# Shaping a minibinder at a response regulator surface

The starting design is a 74-residue helical minibinder, and its target is a response regulatory domain-containing protein from Ewingella americana.

Target: MLNIAMMDADTYIKYGLSVYFNSKGINVMAASNISDLTVNLRSNEIDVVVMELFSRDDDVFECIEFVRSFSSKWPRSKLVIYTQVANEDAVKLLISVTGQKEIVYKTDSMHELASCVFSPWKDSLTCFDMAH

Starting binder: SKRERKREKRRRIKKLIKELENLPPPSAEKFKKRMEKLLQELEESEEADDKIMIELMVIYLEIIKEKEKEKKKQ

Computed backbone of the complex, before any changes:
Amino acid sequence: MLNIAMMDADTYIKYGLSVYFNSKGINVMAASNISDLTVNLRSNEIDVVVMELFSRDDDVFECIEFVRSFSSKWPRSKLVIYTQVANEDAVKLLISVTGQKEIVYKTDSMHELASCVFSPWKDSLTCFDMAH
Amino acid sequence: SKRERKREKRRRIKKLIKELENLPPPSAEKFKKRMEKLLQELEESEEADDKIMIELMVIYLEIIKEKEKEKKKQ
Repeated sequence: MLNIAMMDADTYIKYGLSVYFNSKGINVMAASNISDLTVNLRSNEIDVVVMELFSRDDDVFECIEFVRSFSSKWPRSKLVIYTQVANEDAVKLLISVTGQKEIVYKTDSMHELASCVFSPWKDSLTCFDMAH
Repeated sequence: SKRERKREKRRRIKKLIKELENLPPPSAEKFKKRMEKLLQELEESEEADDKIMIELMVIYLEIIKEKEKEKKKQ
């Protein structure tokens, strides 16, 4: 069973993602800030984290440092950025500095986010999607 | 509150400007000018502007990149 943790300060985003993934039998553990997200990561086996870059509760610097350290601190989990930031040059710089490649914009369809979440990209292309 | 968040952003920008002293003078001056411009824009804004937050992100990422570049030279 896929376990998802998410972080976003927007109540509508948290509700929408929860409803969407629950309809597919997937539980989502929602948090409003990095501190609560970290608690969820420490207390559970999380497969995928879906996270916004900009939070009213956290400064942008703390969010960037979380992204930079994610793969070393949580090597068994995948991080997906799901963001309102639509500035492609800023996102390219983020990728260059942090190595974070899984980035979906909130203007994208939910199918784009789901594709990214369900992708077996983490270590290799697995047979999961290919066997179905 | 919005005013508390704005004050905290201002404080973080000022702290980051002081940390620039650890970079070579050409790089430090470049980033300082950009950050001082952001402080002025923040003072003129009635609420947090997504443009300001994106530019803060960009500047911070560039500072990280520059610091990593300096470590490799040593």

The binder's third helix lies across a hydrophobic target surface that includes Phe54, Val60, Phe61, Ile64, Leu93 and Val97. Its first helix reaches the target's Arg56, Asp59 and Phe61.

Every structure and binding outcome here is computed rather than measured. Each variant carries substitutions in the binder and is compared with the baseline, the best design so far.

## 1. Position 60

Q: Tyr60 contacts target Phe61 and Ile64 and hydrogen-bonds to Glu65. True or false: p.Tyr60Trp binds about as well as the baseline?

A: False; predicted binding is weaker. Tryptophan keeps the hydrophobic partners but loses Glu65, suggesting that tyrosine's hydroxyl matters.

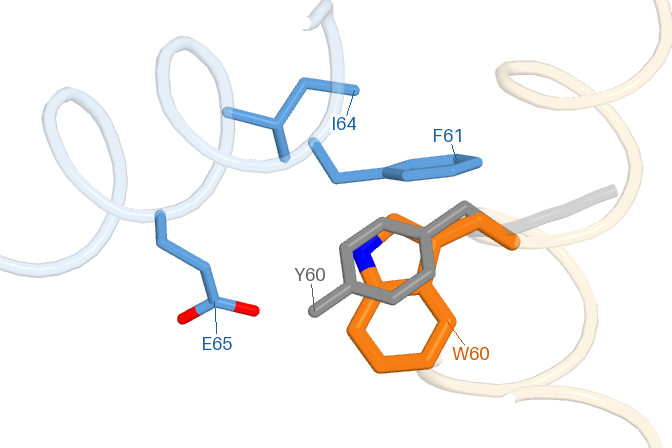
p.Tyr60Trp beside target Phe61, Ile64 and Glu65, with the old side chain gray, the new one orange and target residues blue. The close-ups each come from a single predicted structure, whose polar contacts are dashed; some don't hold up in repeat predictions, and the text doesn't count them.

## 2. Positions 5 and 61

Q: Arg5 lies against target Arg56, and Leu61 among target Ile64, Leu93, Leu94 and Val97. Would p.Arg5Asp with p.Leu61Glu leave binding unaffected?

A: No, predicted binding drops sharply, and no reliable pose emerges. Burying a charge among hydrophobic residues is the likely cost, though neither substitution is tested alone.

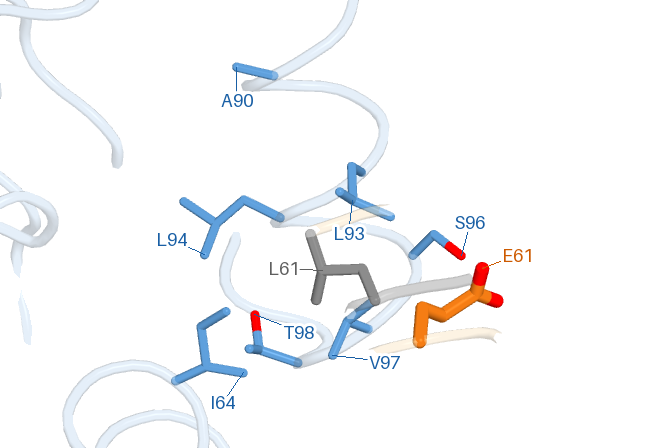
p.Leu61Glu near target Ile64, Leu93, Leu94 and Val97.

## 3. Positions 53 and 57

Q: Both methionines touch target Phe54 and Val60, and Met57 also reaches Ile64 and Ala90. What is p.Met53Phe with p.Met57Leu likely to do?

A: Likely diminish binding, by prediction. Phe53 keeps both partners, but Leu57 retains only target Ile64, perhaps lacking methionine's reach.

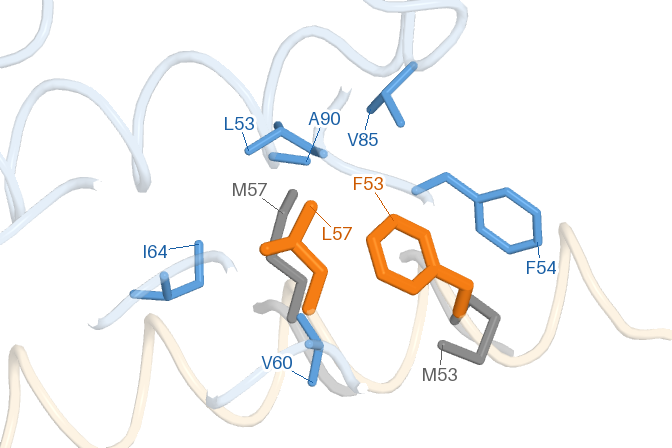
p.Met53Phe and p.Met57Leu near target Phe54, Val60 and Ile64.

## 4. Position 61

Q: Leu61 nestles among target Ile64, Leu93, Leu94 and Val97. Does binding go down after p.Leu61Asn?

A: Yes, predicted binding falls steeply, and the binder's placement becomes uncertain. Asparagine is close to leucine in size, so this patch probably rejects polarity even without a charge.

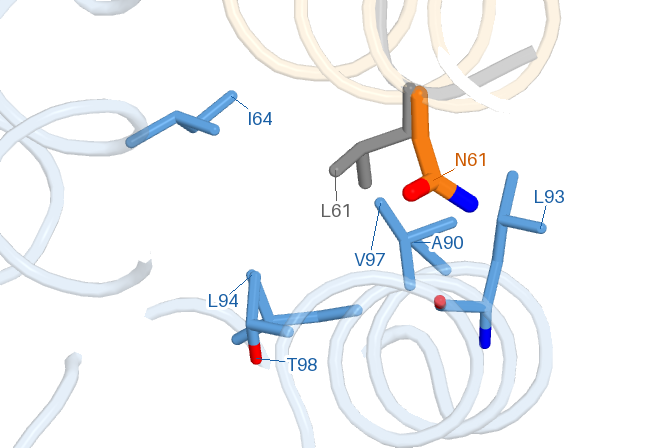
p.Leu61Asn, laid onto the earlier design's pose, near target Ile64, Leu93, Leu94 and Val97.

## 5. Positions 56 and 57

Q: Leu56 rests on target Phe61, and Met57 on target Phe54, Val60, Ile64 and Ala90. How do p.Leu56Ala and p.Met57Phe together alter the interaction?

A: The modelled interaction is diminished. Ala56 only grazes target Phe61, while Phe57 trades Ala90 for Leu53 and Leu94. Binder Arg5 and Val58 also lose packing. Either the gap or the rigid ring could be responsible.

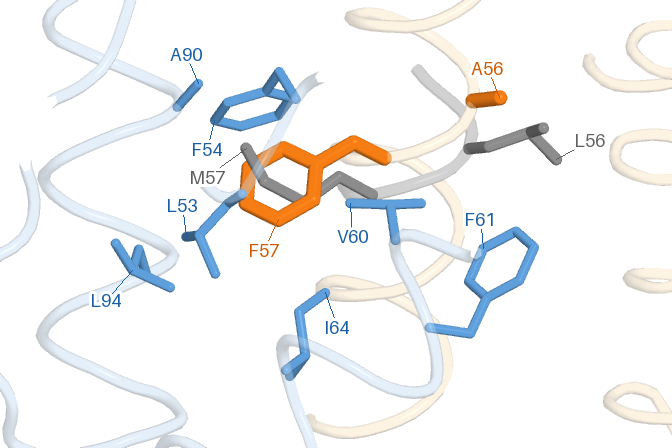
p.Leu56Ala and p.Met57Phe near target Phe54, Phe61 and Leu94.

## 6. Positions 5 and 62

Q: Arg5 meets the like charge of target Arg56, and binder Glu62 brushes target Leu93. True or false: p.Arg5Trp with p.Glu62Met binds about as well as the baseline?

A: True, by prediction, so the baseline stays. Trp5 lies on target Arg56, Met62 settles against Leu93, and binder Lys65 gains a hydrogen bond to target Ser96. The contacts do not explain why this brings no benefit.

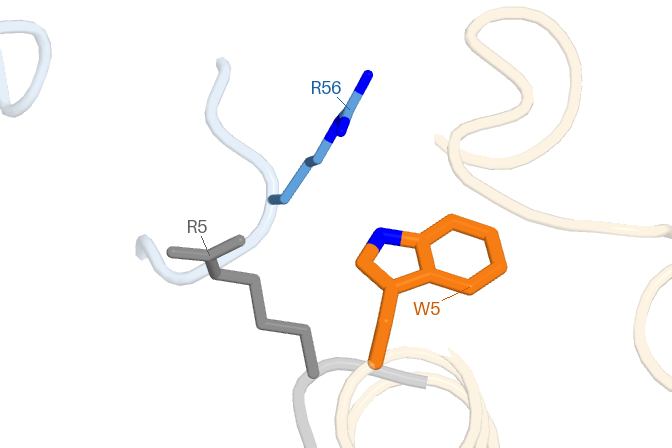
p.Arg5Trp beside target Arg56, with the old binder laid onto the new pose.

## 7. Position 53

Q: Met53 touches target Phe54 and Val60. Is it true that p.Met53Glu leaves binding unaffected?

A: No, predicted binding rises, and this becomes the baseline. Glu53 keeps only target Phe54. The position may be exposed enough to accept a charge, but the contacts do not account for the gain.

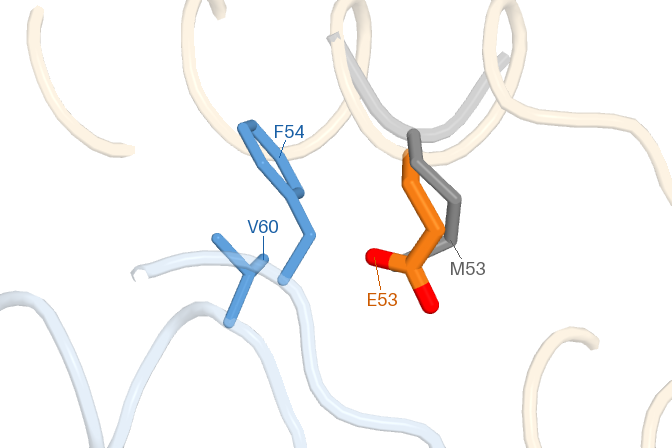
p.Met53Glu beside target Phe54 and Val60.

## 8. Positions 57 and 60

Q: Met57 spans target Phe54, Val60, Ile64 and Ala90; Tyr60 meets target Phe61, Ile64 and Glu65. What should p.Met57Pro with p.Tyr60Phe do?

A: It is predicted to weaken binding greatly. Pro57 touches only target Phe54, Phe60 loses Glu65, and binder Arg12, Glu53 and Ile54 shed contacts. Proline probably distorts the helix, though the missing hydroxyl may contribute.

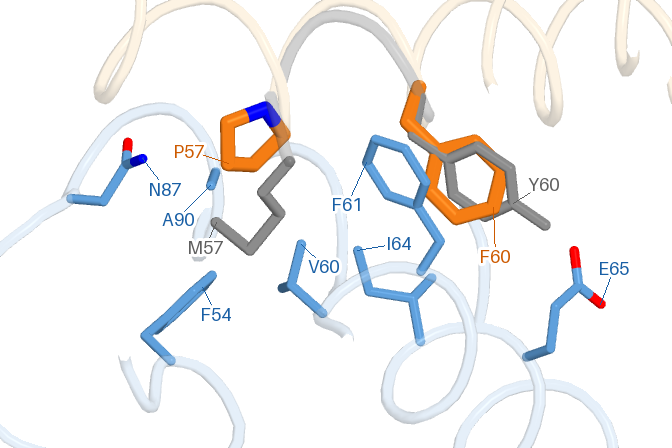
p.Met57Pro and p.Tyr60Phe near target Phe54, Phe61, Ile64 and Glu65.

## 9. Positions 56 and 58

Q: Leu56 contacts target Phe61, and Val58 target Ala90. Does binding fall after p.Leu56Tyr with p.Val58Ile?

A: Yes, in the prediction. Ile58 keeps its partner, and Tyr56 adds target Val60 and a hydrogen bond to Asp59. The first helix gains salt bridges, but its Leu16 leaves target Phe61. The larger ring may crowd that packing.

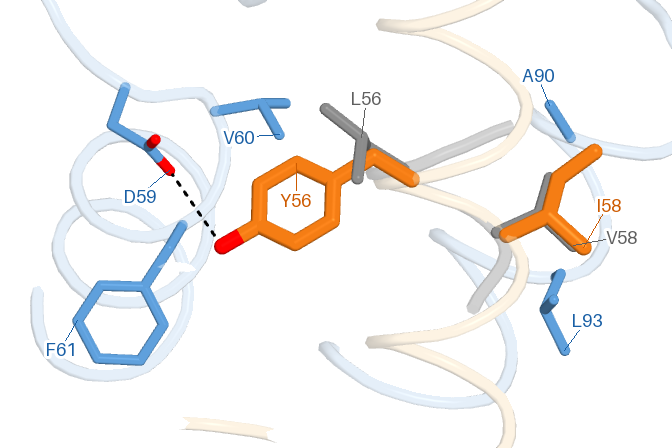
p.Leu56Tyr and p.Val58Ile near target Asp59, Val60, Phe61 and Ala90.

## 10. Positions 19 and 62

Q: Glu19 has no lasting target contact, and binder Glu62 now rests on target Leu93. How do p.Glu19Lys and p.Glu62Leu change the interaction?

A: The computed interaction is enhanced, and both enter the baseline. Lys19 forms salt bridges with target Asp59 and Glu62 and lies against Phe61, while Leu62 covers target Leu93. Binder Leu16 and Leu20 gain packing as Arg12 loses it. Matching charge to acids and a hydrophobic side chain to leucine could both help.

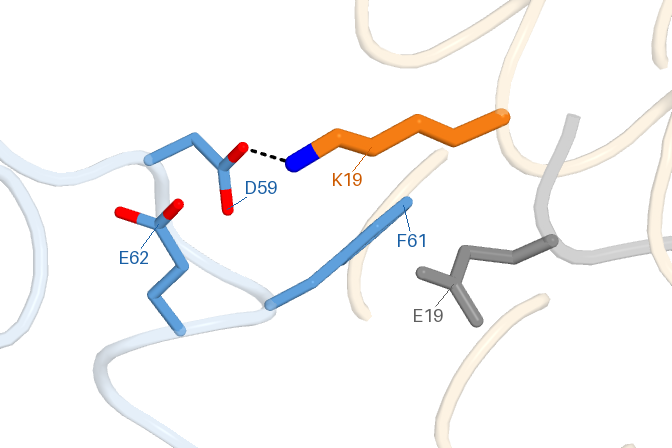
p.Glu19Lys near target Asp59, Phe61 and Glu62, with the old binder laid onto the new pose.

## 11. Position 53

Q: Glu53 touches target Phe54. True or false: the reversion p.Glu53Met binds about as well as the baseline?

A: True, predicted binding is about equal, and glutamate stays. Methionine also touches only target Phe54, while binder Leu16 loses target Val60. Glutamate's earlier advantage seems to depend on the surrounding design.

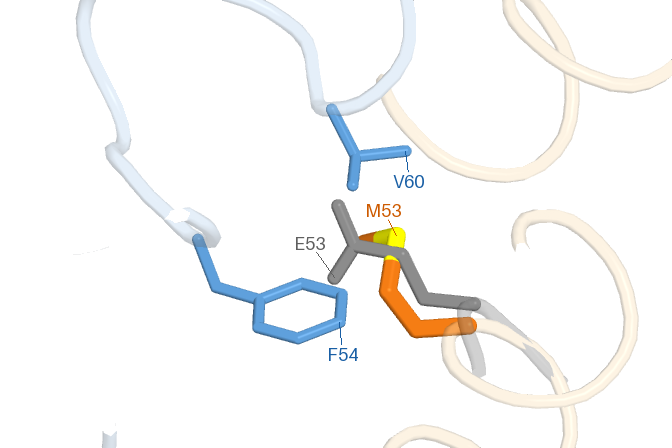
p.Glu53Met beside target Phe54 and Val60.

## 12. Positions 50 and 54

Q: Asp50 makes no consistent contact, and Ile54 lies on target Val85 and Asn87. Would p.Asp50Tyr with p.Ile54Leu leave binding unaffected?

A: No, predicted binding drops. Tyr50 meets target Phe54 and hydrogen-bonds to the Ala86 backbone; Leu54 swaps target Val85 for Phe54. Binder Leu16 and Lys19 lose contacts with target Asp59, which may offset the additions.

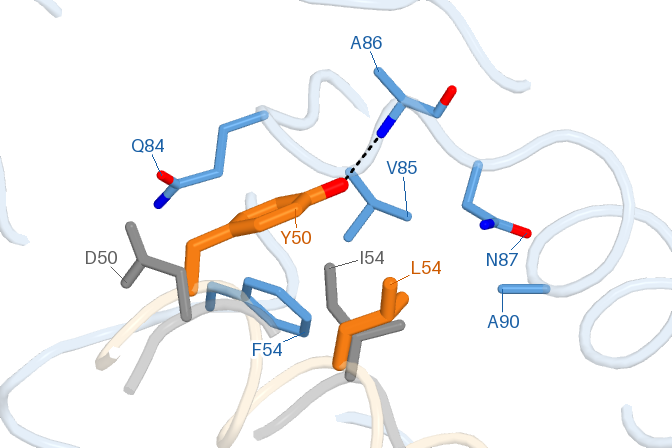
p.Asp50Tyr and p.Ile54Leu near target Phe54, Val85, Ala86 and Asn87.

## 13. Positions 50 and 57

Q: Asp50 stays clear of the target, while Met57 contacts target Phe54, Val60 and Ile64. What is p.Asp50Tyr with p.Met57Leu likely to do?

A: Diminish predicted binding severely. Tyr50 reaches target Gln84, Leu57 loses target Phe54, and the first helix's contacts rearrange. Again, branched leucine seems a poor replacement for long, flexible methionine.

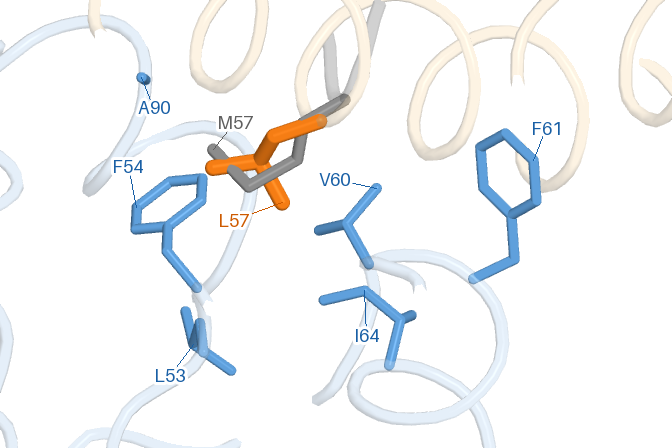
p.Met57Leu near target Phe54, Val60 and Ile64.

## 14. Position 37

Q: Lys37, in the second helix, has no regular target partner. Does binding go down after p.Lys37Ala?

A: Yes, predicted binding declines. Alanine has no partner either, yet binder Leu16 loses target Asp59 and Val60, and Lys15 replaces Lys19 in the salt bridge to target Asp59. Any effect is presumably indirect.

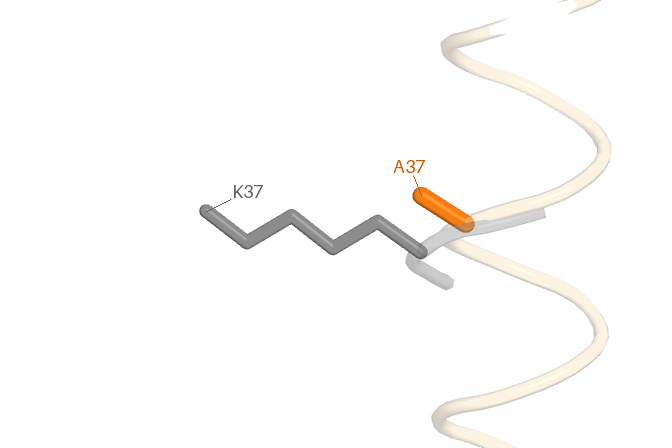
p.Lys37Ala, with no target residue close enough to draw.

## 15. Position 50

Q: Asp50 does not steadily engage the target. How does p.Asp50Tyr alone alter the interaction?

A: The modelled interaction is diminished, although Tyr50 hydrogen-bonds to target Gln84 and touches Val85. The first helix rearranges as with p.Lys37Ala, so that change is not specific to tyrosine. The loss is smaller than in variant 13, suggesting that p.Met57Leu carries its own cost.

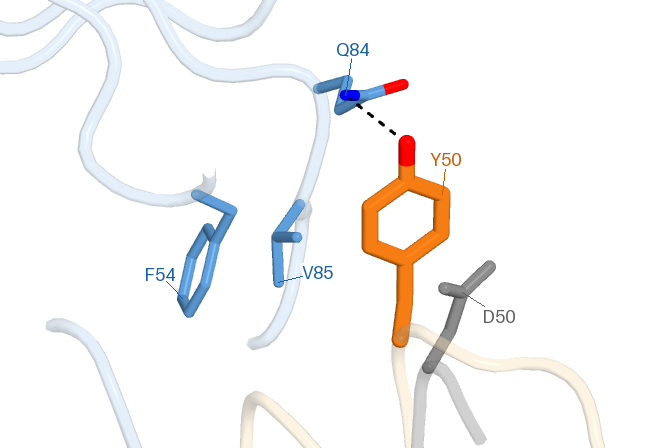
p.Asp50Tyr near target Phe54, Gln84 and Val85.

## 16. Positions 57 and 60

Q: Met57 and Tyr60 cover target Phe54, Val60, Phe61 and Ile64, with Tyr60 also bonding to Glu65. True or false: p.Met57Glu with p.Tyr60Arg binds about as well as the baseline?

A: False; predicted binding is far weaker, with no dependable pose. Charged groups on this hydrophobic surface would probably give up water with too little in return.

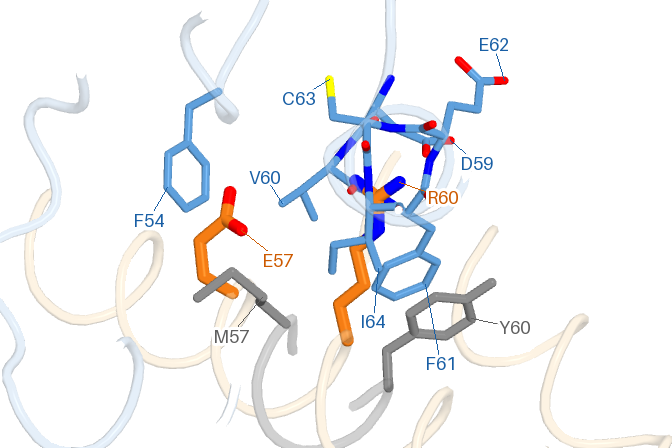
p.Met57Glu and p.Tyr60Arg, laid onto the earlier design's pose, near target Phe54, Val60, Phe61 and Ile64.

## 17. Positions 27 and 69

Q: Neither Ser27, in a loop, nor Lys69, in the third helix, holds a target contact. Would p.Ser27Gly with p.Lys69Arg leave binding unaffected?

A: No, predicted binding rises, and both are kept. Neither new residue engages the target, so direct contacts offer no explanation. An effect on the binder's own fold is possible.

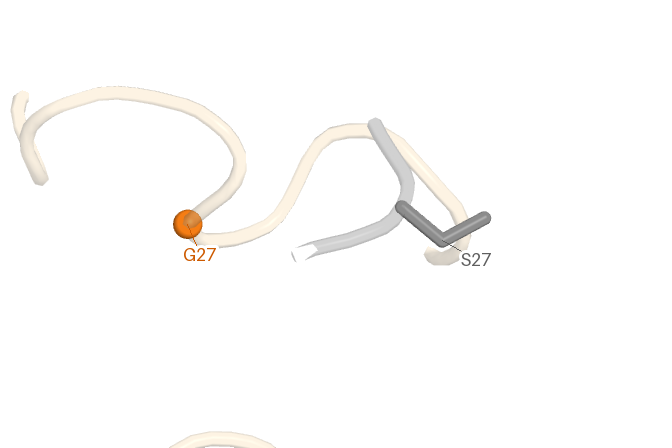
p.Ser27Gly, with the old binder laid onto the new pose and no target residue close enough to draw.

## What this target wants

Variant 17 is the best design overall, carrying p.Glu19Lys, p.Ser27Gly, p.Met53Glu, p.Glu62Leu and p.Lys69Arg. Its interface is confidently modelled, and its predicted binding is far better than the starting design's.

Final binder: SKRERKREKRRRIKKLIKKLENLPPPGAEKFKKRMEKLLQELEESEEADDKIEIELMVIYLLIIKEKEREKKKQ

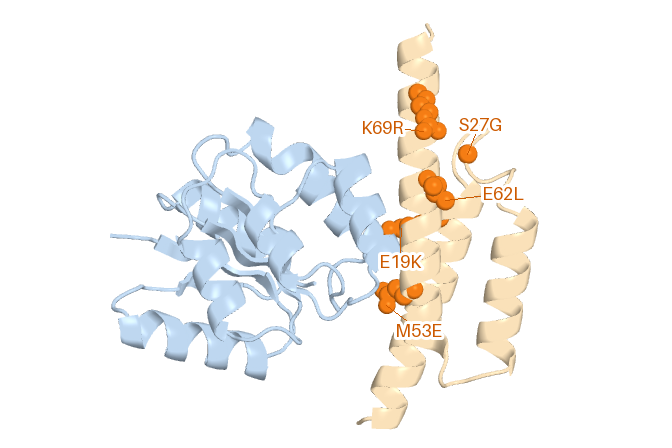
The final complex, with the target pale blue, the binder pale orange and side chains that differ from the start as orange spheres.

The predictions favor a hydrophobic center on the third helix: leucine at 61 against target Ile64, Leu93, Leu94 and Val97; flexible methionine at 57 across target Phe54, Val60 and Ile64; and tyrosine at 60, whose hydroxyl reaches target Glu65. Binder Ile54, Val58, Leu62 and Ile64 extend this surface, while position 53 accepts glutamate or methionine.

Around that center, the favored design sets Leu16 and Leu20 against target Phe61 and places complementary charges at the edges: Lys19 by target Asp59 and Glu62, and Glu68 by target Arg68.

The predictions argue against polar or charged residues at 61 and tyrosine at 50. Every variant replacing Met57, Tyr60 or Leu56 also fares worse, though most include a second substitution. Extra contacts alone do not ensure stronger predicted binding, and residues away from the interface can still matter.